# Mutating a nanobody against a ribonuclease P protein

The target is the ribonuclease P protein component from Bdellovibrionales.

Target sequence: MESNAPFVLKRNSEFLELKKQGRRFWPTSWLLLNYRHRPEGSIRFGVTASRKVGSAVVRNKLKRWCREFFRDFAKSDRGYGVEINVIFKPIDRGFYKGLSHDEFLKALNRGIETLRKPVSPGRADPARDVSHAPDNSSGR

Starting nanobody, numbered sequentially along the chain: EVQLVESGGGLVQAGESLRLSCAASGSISNFNSLGWYRQPPGKQREGVAAIYRNGVMAYAESVKGRFAISKANAKNTVYLQMNSLRPEDTAVYYCKVILGDSVYWGQGTQVTVSS

Predicted complex (target, then binder):
């Protein structure tokens, strides 16, 4: 019987493959999701938080919040297969130290809602919709 | 209680096509996921293709562009169209369906691709 528990991506090759094959979406100005759907029906996630994001305490808090979120997501949507890198963009000093759990959840939930939408043939790709960056996708 | 029966496997030459079918004994309309897995000789079972309840489809990188998963609700059947087959696609192919909290597997169908 297959486990539905989320798995944490740790190997550099896994992140590189996801970057190469996956899609990108900005639910907010400070959060980027790089993701792809997988046929194995399990959730695999990584967290990218550079030293510019904050102290080790702050970065570990964000990782812990992500781990808790994906554990709950795996329970609520059984068998959903996806790989996700949750990328925290450096912002001004203290931003993530002051970030509330509620604001984190709103942002990540908005990202999950978007990645659950099918891509329409020959139309705009919702996974490339960035809230503050120009759309530099190749032409349609 | 749902039973799944795969069919359509066989021996083919590289470059040829096969269509696998997975007939369910009951409705699959309320699925969480519909999927195909395969177990190559001497290897672990691996995911090939899936349809999730929101309509999103996923494929293993090795089969993208060659394989297509689909379903026919009226027939309670899941399909896998396999084009441009390669020897590396040789495996037992299994259908998997998740309905609510229940997971169902088929018995498997052999696909052998000779070079």
């Amino acid at each position: 019987m297959e486990s539905n528990a989320p798995f944490v991506l740790k190997r550099n090759s896994e992140f590189l493959e996801l970057k190469k094959q996956g899609r990108r979406f900005w639910p907010t100005s400070w959060l980027l999701l790089n993701y792809r759907h997988r046929p194995e029906g399990s959730i695999r996630f990584g967290v990218t938080a550079s030293r510019k994001v904050g102290s080790a305490v702050v970065r570990n808090k964000l990782k812990r919040w992500c781990r808790e979120f994906f554990r709950d997501f795996a329970k609520s949507d059984r068998g959903y297969g996806v790989e996700i890198n949750v990328i925290f963009k450096p912002i001004d000093r203290g931003f993530y130290k002051g970030l509330s759990h509620d604001e984190f959840l709103k942002a990540l939930n908005r990202g999950i809602e978007t990645l659950r939408k099918p891509v329409s043939p020959g139309r705009a790709d919702p996974a490339r919709d960035v809230s503050h960056a120009p759309d530099n996708s190749s032409g349609r | 209680e749902v039973q799944l029966v795969e069919s359509g496997g066989g021996l083919v030459q590289a470059g040829e096509s096969l269509r696998l079918s997975c007939a369910a004994s009951g409705s699959i309309s309320n699925f969480n996921s519909l999927g195909w897995y395969r177990q190559p000789p001497g290897k672990q079972r691996e995911g090939v293709a899936a349809i999730y309840r929101n309509g999103v489809m996923a494929y293993a990188e090795s089969v993208k562009g060659r394989f297509a998963i689909s379903k026919a609700n009226a027939k309670n059947t899941v399909y896998l169209q396999m084009n441009s087959l390669r020897p590396e696609d040789t495996a037992v192919y299994y259908c998997k369906v998740i309905l609510g909290d229940s997971v169902y597997w088929g018995q498997g169908t052999q696909v052998t691709v000779s070079s």

All structures here are computed rather than measured, as is every call on whether a mutation helps, hurts or preserves binding.

## CDR2 and CDR3 at the target's R78–G81 stretch

The first mutant is Y52L. In the starting design, our initial template, Y52 of CDR2 hydrogen-bonds to the backbone of target R38 and G81 and rests against Y80 and G81. Against the target, Y52L makes for a far worse predicted binder. The leucine touches target H37 and Y80 in a shifted pose, without the hydrogen bonds. Losing the ring, the hydroxyl or both could be responsible.

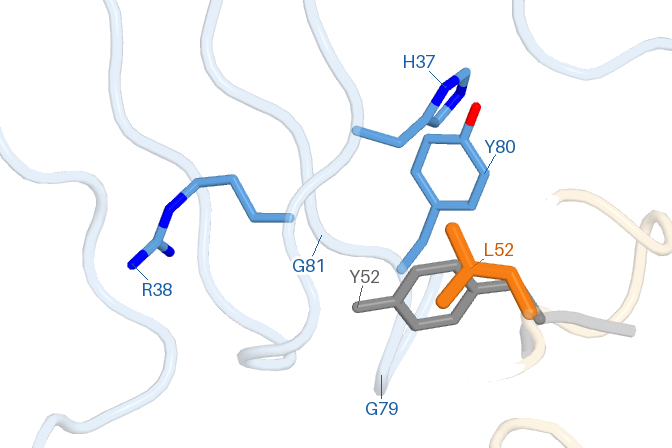
Y52L near target H37, R38, Y80 and G81, with the old binder overlaid on the new pose (old side chain gray, new one orange, target residues blue). Only one of the repeated predictions is pictured each time, with dashes for its possible hydrogen bonds; the discussion ignores those that don't recur across predictions.

In CDR3, I98 only grazes target R78 and G79. If I98F is introduced, the computed verdict is improvement, and this mutant becomes the template. The phenylalanine lies against both residues and the pose shifts. Binder D101 gains a salt bridge to target R78, and the backbone of binder G47 hydrogen-bonds to target E40. The benefit may come from this repositioning as much as from the ring.

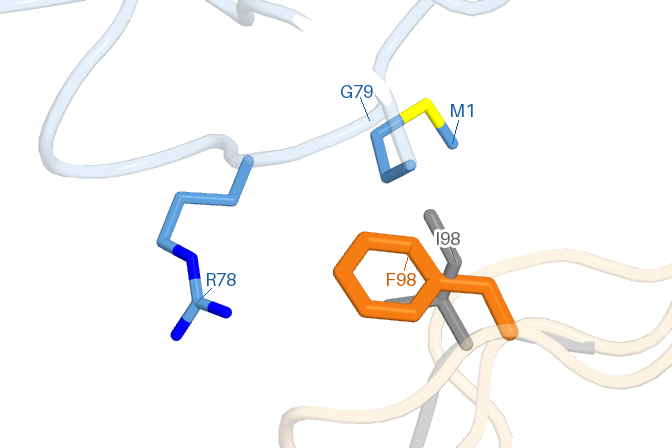
I98F beside target M1, R78 and G79.

Y52M/F98N replaces both the tyrosine lying along target G79–G81 and the phenylalanine against target R78 and G79. By the model's reckoning, this mutant is a weaker binder than the template. M52 contacts target H37, Y80 and G81 without the tyrosine's hydrogen bonds, while N98 hardly reaches target R78 and G79. Poorer coverage of the loop is a plausible cause, though neither mutation can be blamed individually.

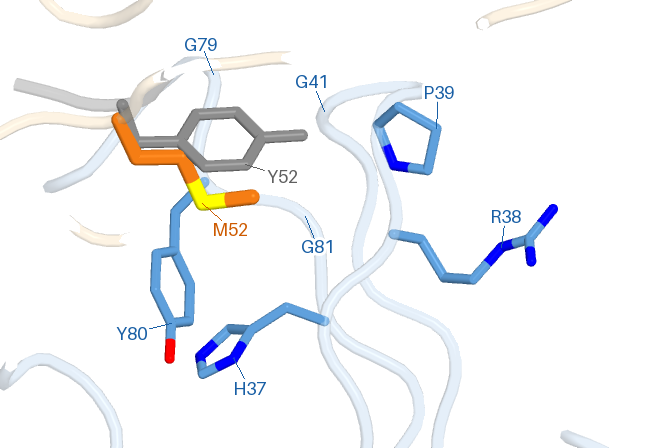
Y52M among target H37, R38 and G79–G81.

V103W enlarges a CDR3 valine that touches target M1. It makes for an essentially unchanged binder in the prediction and is not kept. The tryptophan reaches target E2, G41 and G79. Binder N32 gains a hydrogen bond to the backbone of target R78, but binder E61 loses its salt bridge to target R36, so gains and losses may cancel.

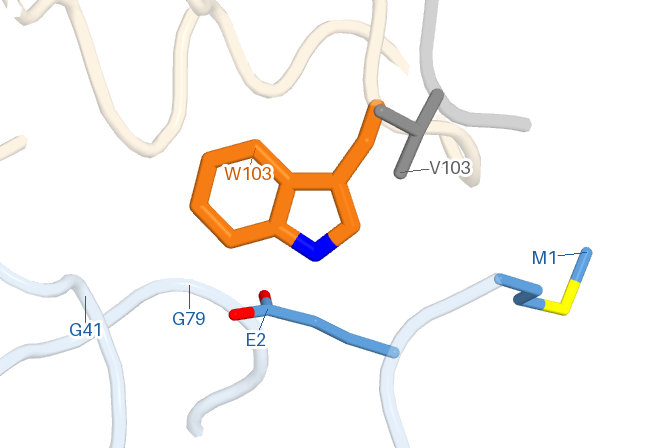
V103W with target M1, E2, G41 and G79.

## Around target P39, R116 and R78

A50 in CDR2 sits against target P39. With A50P, the predicted verdict is severe impairment. The mutant cannot be placed reliably on the target, so there are no new contacts to read. Proline lacks a backbone NH and restricts the chain's shape, which may distort the strand leading into the CDR2 loop.

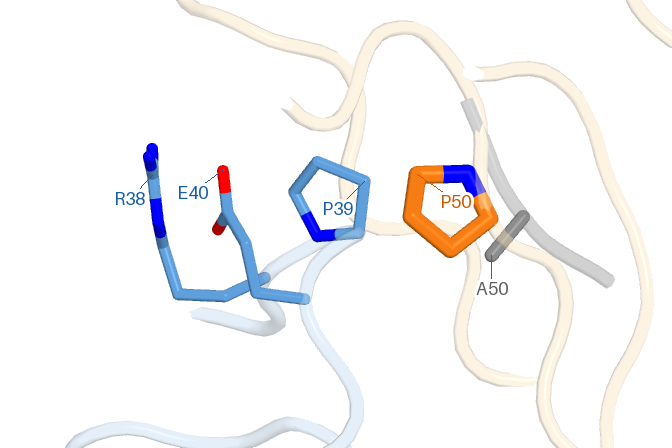
A50P overlaid on the template's pose, near target R38, P39 and E40.

Farther along CDR2, V56 nestles against target H37, R116 and P118. The model rates V56W a much weaker binder than the template. The tryptophan keeps target H37 but otherwise meets R23 and V119, and the shifted pose brings binder E61 close to the like-charged target E17. The large ring probably does not fit where the valine sits.

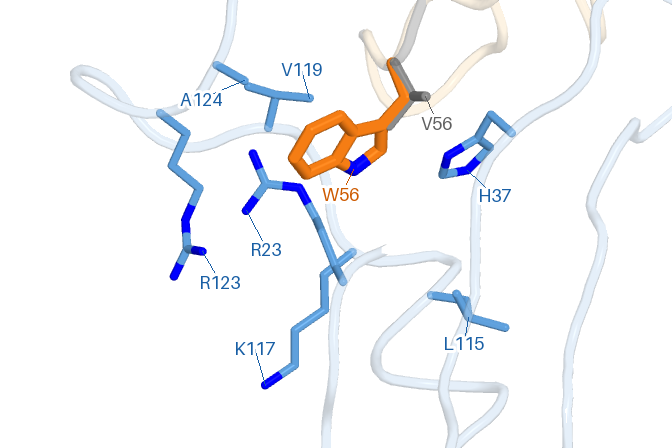
V56W near target R23, H37 and V119, with the old binder overlaid on the new pose.

N54, also in CDR2, hydrogen-bonds to target Y80 and the backbone of R116. N54R makes for a better predicted binder and joins I98F in the template. The arginine forms a salt bridge with target E113 and lies against R116, while binder Y37 gains hydrogen bonds to the backbone of target P39 and E40. Reaching the glutamate seems to outweigh the cost of putting two arginines side by side.

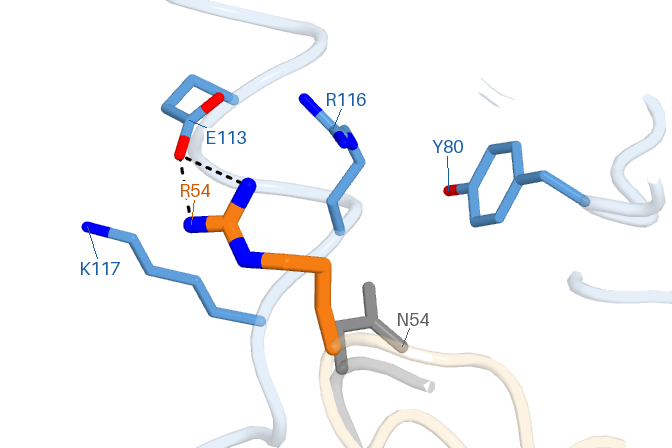
N54R with target Y80, E113, R116 and K117.

F98V shrinks the CDR3 residue covering target R78 and G79. The computed verdict is no real change, and F98 stays. The valine still contacts target R78. Binder N32 gains a hydrogen bond to target D77, while binder K96 loses its salt bridge to target E2. A ring is apparently not essential in this template, and the contacts do not explain why phenylalanine beats isoleucine yet only ties with valine.

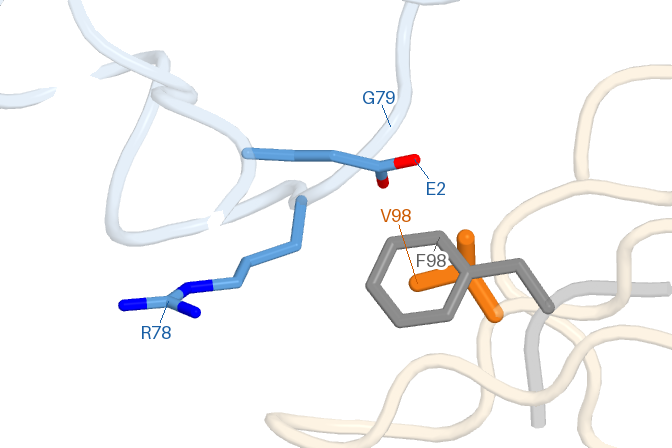
F98V beside target E2, R78 and G79.

## CDR2 along the target's H37–P39 segment

The binder's A58 tucks its methyl group against target H37, R38 and P39. By the model's reckoning, A58F binds far more weakly than the template. No dependable pose emerges. The likeliest reading is that the two proteins approach too closely here to admit a phenyl ring.

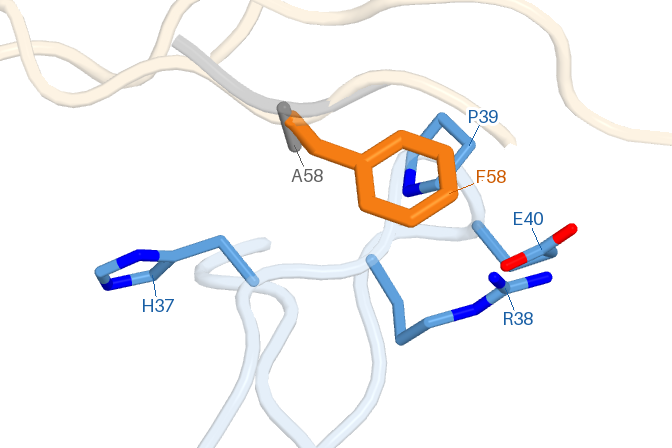
A58F overlaid on the template's pose, along target H37–E40.

V56L adds a single carbon to the binder valine, which now touches target H37, R116, K117 and P118. It makes for a far worse binder in the prediction. The leucine retains only H37 and R116, the pose shifts, and binder Y37 loses its hydrogen bond to the backbone of target P39. Together with V56W, this suggests a snug site suited to valine's short, branched shape.

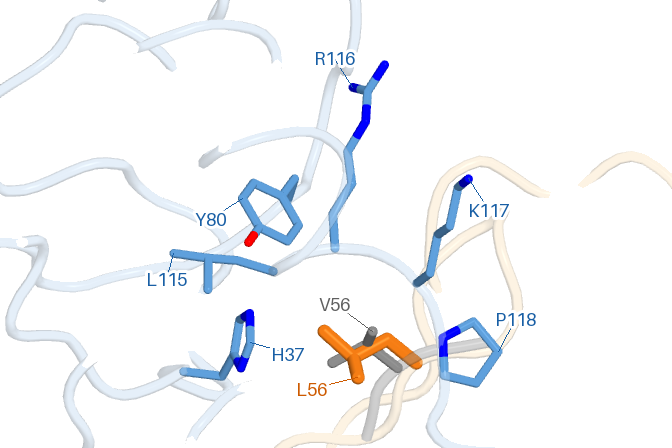
V56L among target H37, Y80 and L115–P118.

## The target's R78–Y80 loop and the charges around it

D101 in CDR3 forms a salt bridge with target R78. If D101N is introduced, binding is expected to stay about the same, and the template keeps its aspartate. The asparagine hydrogen-bonds to the same arginine, so a neutral polar partner appears to be enough.

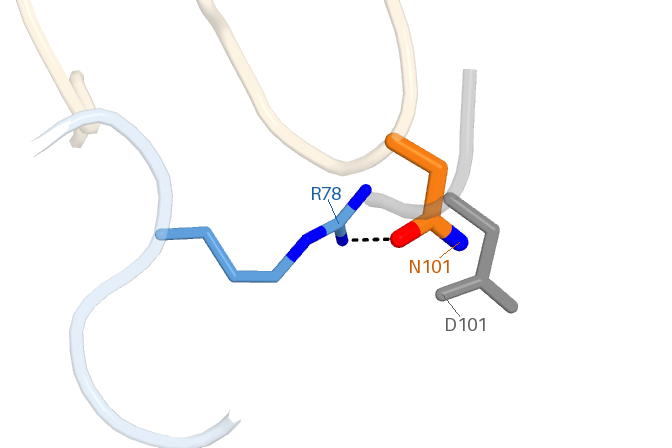
D101N next to target R78.

Binder Y52 now hydrogen-bonds to the backbone of target R38 and G41 and covers G41 and G79–G81. The model judges Y52E a much weaker binder than the template and finds no convincing placement for it. Glycines leave their backbone exposed, offering a good surface for a flat ring. Glutamate probably covers it poorly, as leucine may, and brings a charge that is costly to bury.

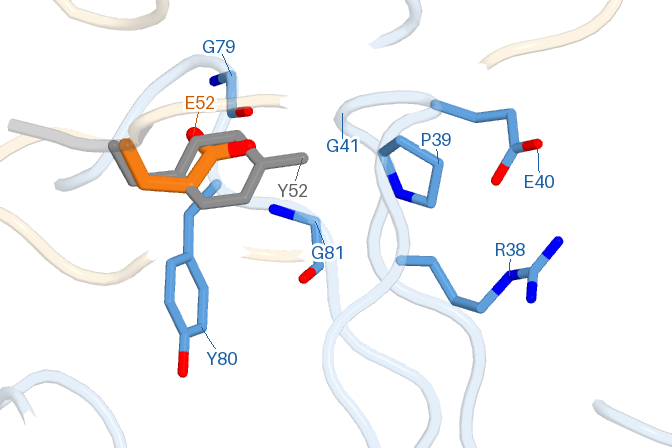
Y52E overlaid on the template's pose, near target R38–G41 and G79–G81.

R54V replaces the CDR2 arginine that pairs with target E113 and leans on R116. This makes for a worse predicted binder, so R54 stays. The valine only brushes target Y80, R116 and P118, and the salt bridge is gone. With both asparagine and valine trailing arginine, length and positive charge look useful here.

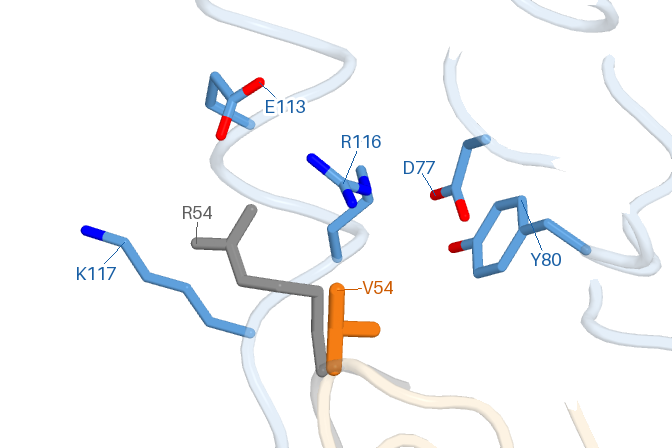
R54V with target Y80, E113, R116 and K117.

At the base of CDR3, K96 forms a salt bridge with target E2. For K96R, the computed verdict is little or no change, and the lysine is retained. Arginine makes the same salt bridge, although binder Y37 loses its hydrogen bond to the backbone of target P39. Either positive side chain seems to serve.

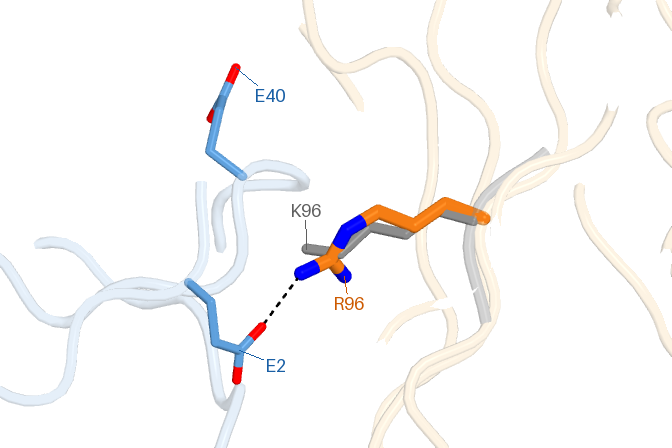
K96R near target E2 and E40.

S33R/Y52F changes a CDR1 serine that scarcely reaches target G79 and removes the hydroxyl from the tyrosine bonded to the backbone of target R38 and G41. By the model's reckoning, this mutant is a stronger binder than the template, which it replaces. In a shifted pose, R33 forms a salt bridge with target E2 and a hydrogen bond to the backbone of G79, lying against both. F52 covers target H37 and G79–G81. The arginine plausibly adds grip while the ring preserves the packing, but neither mutation is tested alone, so the credit cannot be divided.

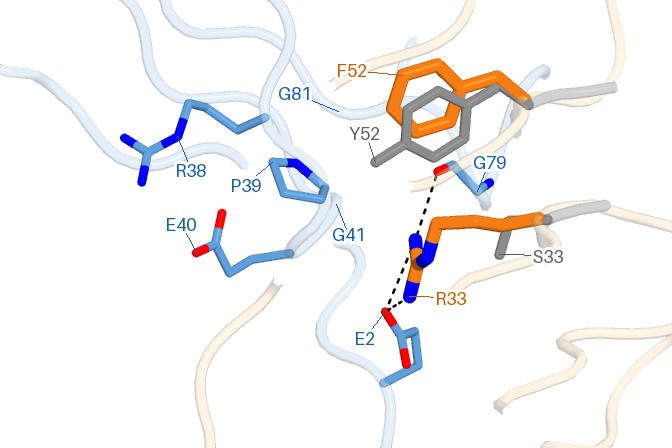
S33R/Y52F with target E2, R38–G41, G79 and G81.

## The whole interface

The best design carries S33R/Y52F/N54R/I98F. It is predicted to bind far better than the starting nanobody, and its interface is modelled with confidence.

Final sequence: EVQLVESGGGLVQAGESLRLSCAASGSISNFNRLGWYRQPPGKQREGVAAIFRRGVMAYAESVKGRFAISKANAKNTVYLQMNSLRPEDTAVYYCKVFLGDSVYWGQGTQVTVSS

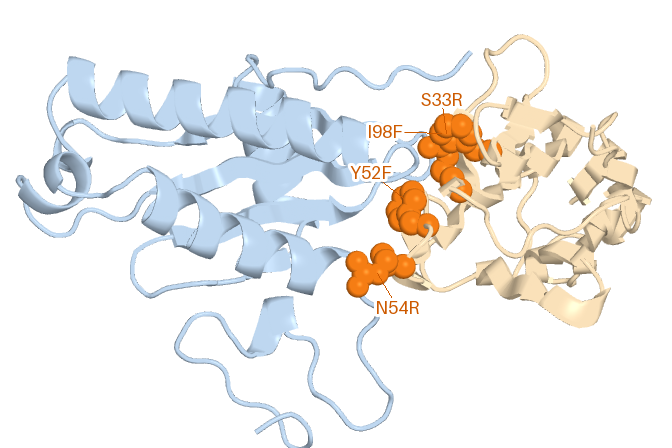
The final complex, with the target pale blue, the binder pale orange and the side chains that differ from the start as orange spheres.

The predictions favor an aromatic ring at binder position 52, laid over the target's G79–G81 stretch. The tyrosine hydroxyl is dispensable, at least alongside R33. Position 98 extends that packing to target R78, where phenylalanine improves on isoleucine and valine does about as well as phenylalanine in a later template.

Around this core, they favor long, positive side chains that reach the target's glutamates: binder R54 for E113, and lysine or arginine at 96 for E2, joined by R33 in the best design. Target R78 accepts either aspartate or asparagine at binder position 101.

Along target H37–P39, the predictions favor keeping the binder's small A50, V56 and A58. The changes to avoid are proline at 50, extra bulk at 56 or 58, a short hydrophobic residue at 54, and a non-aromatic side chain at 52.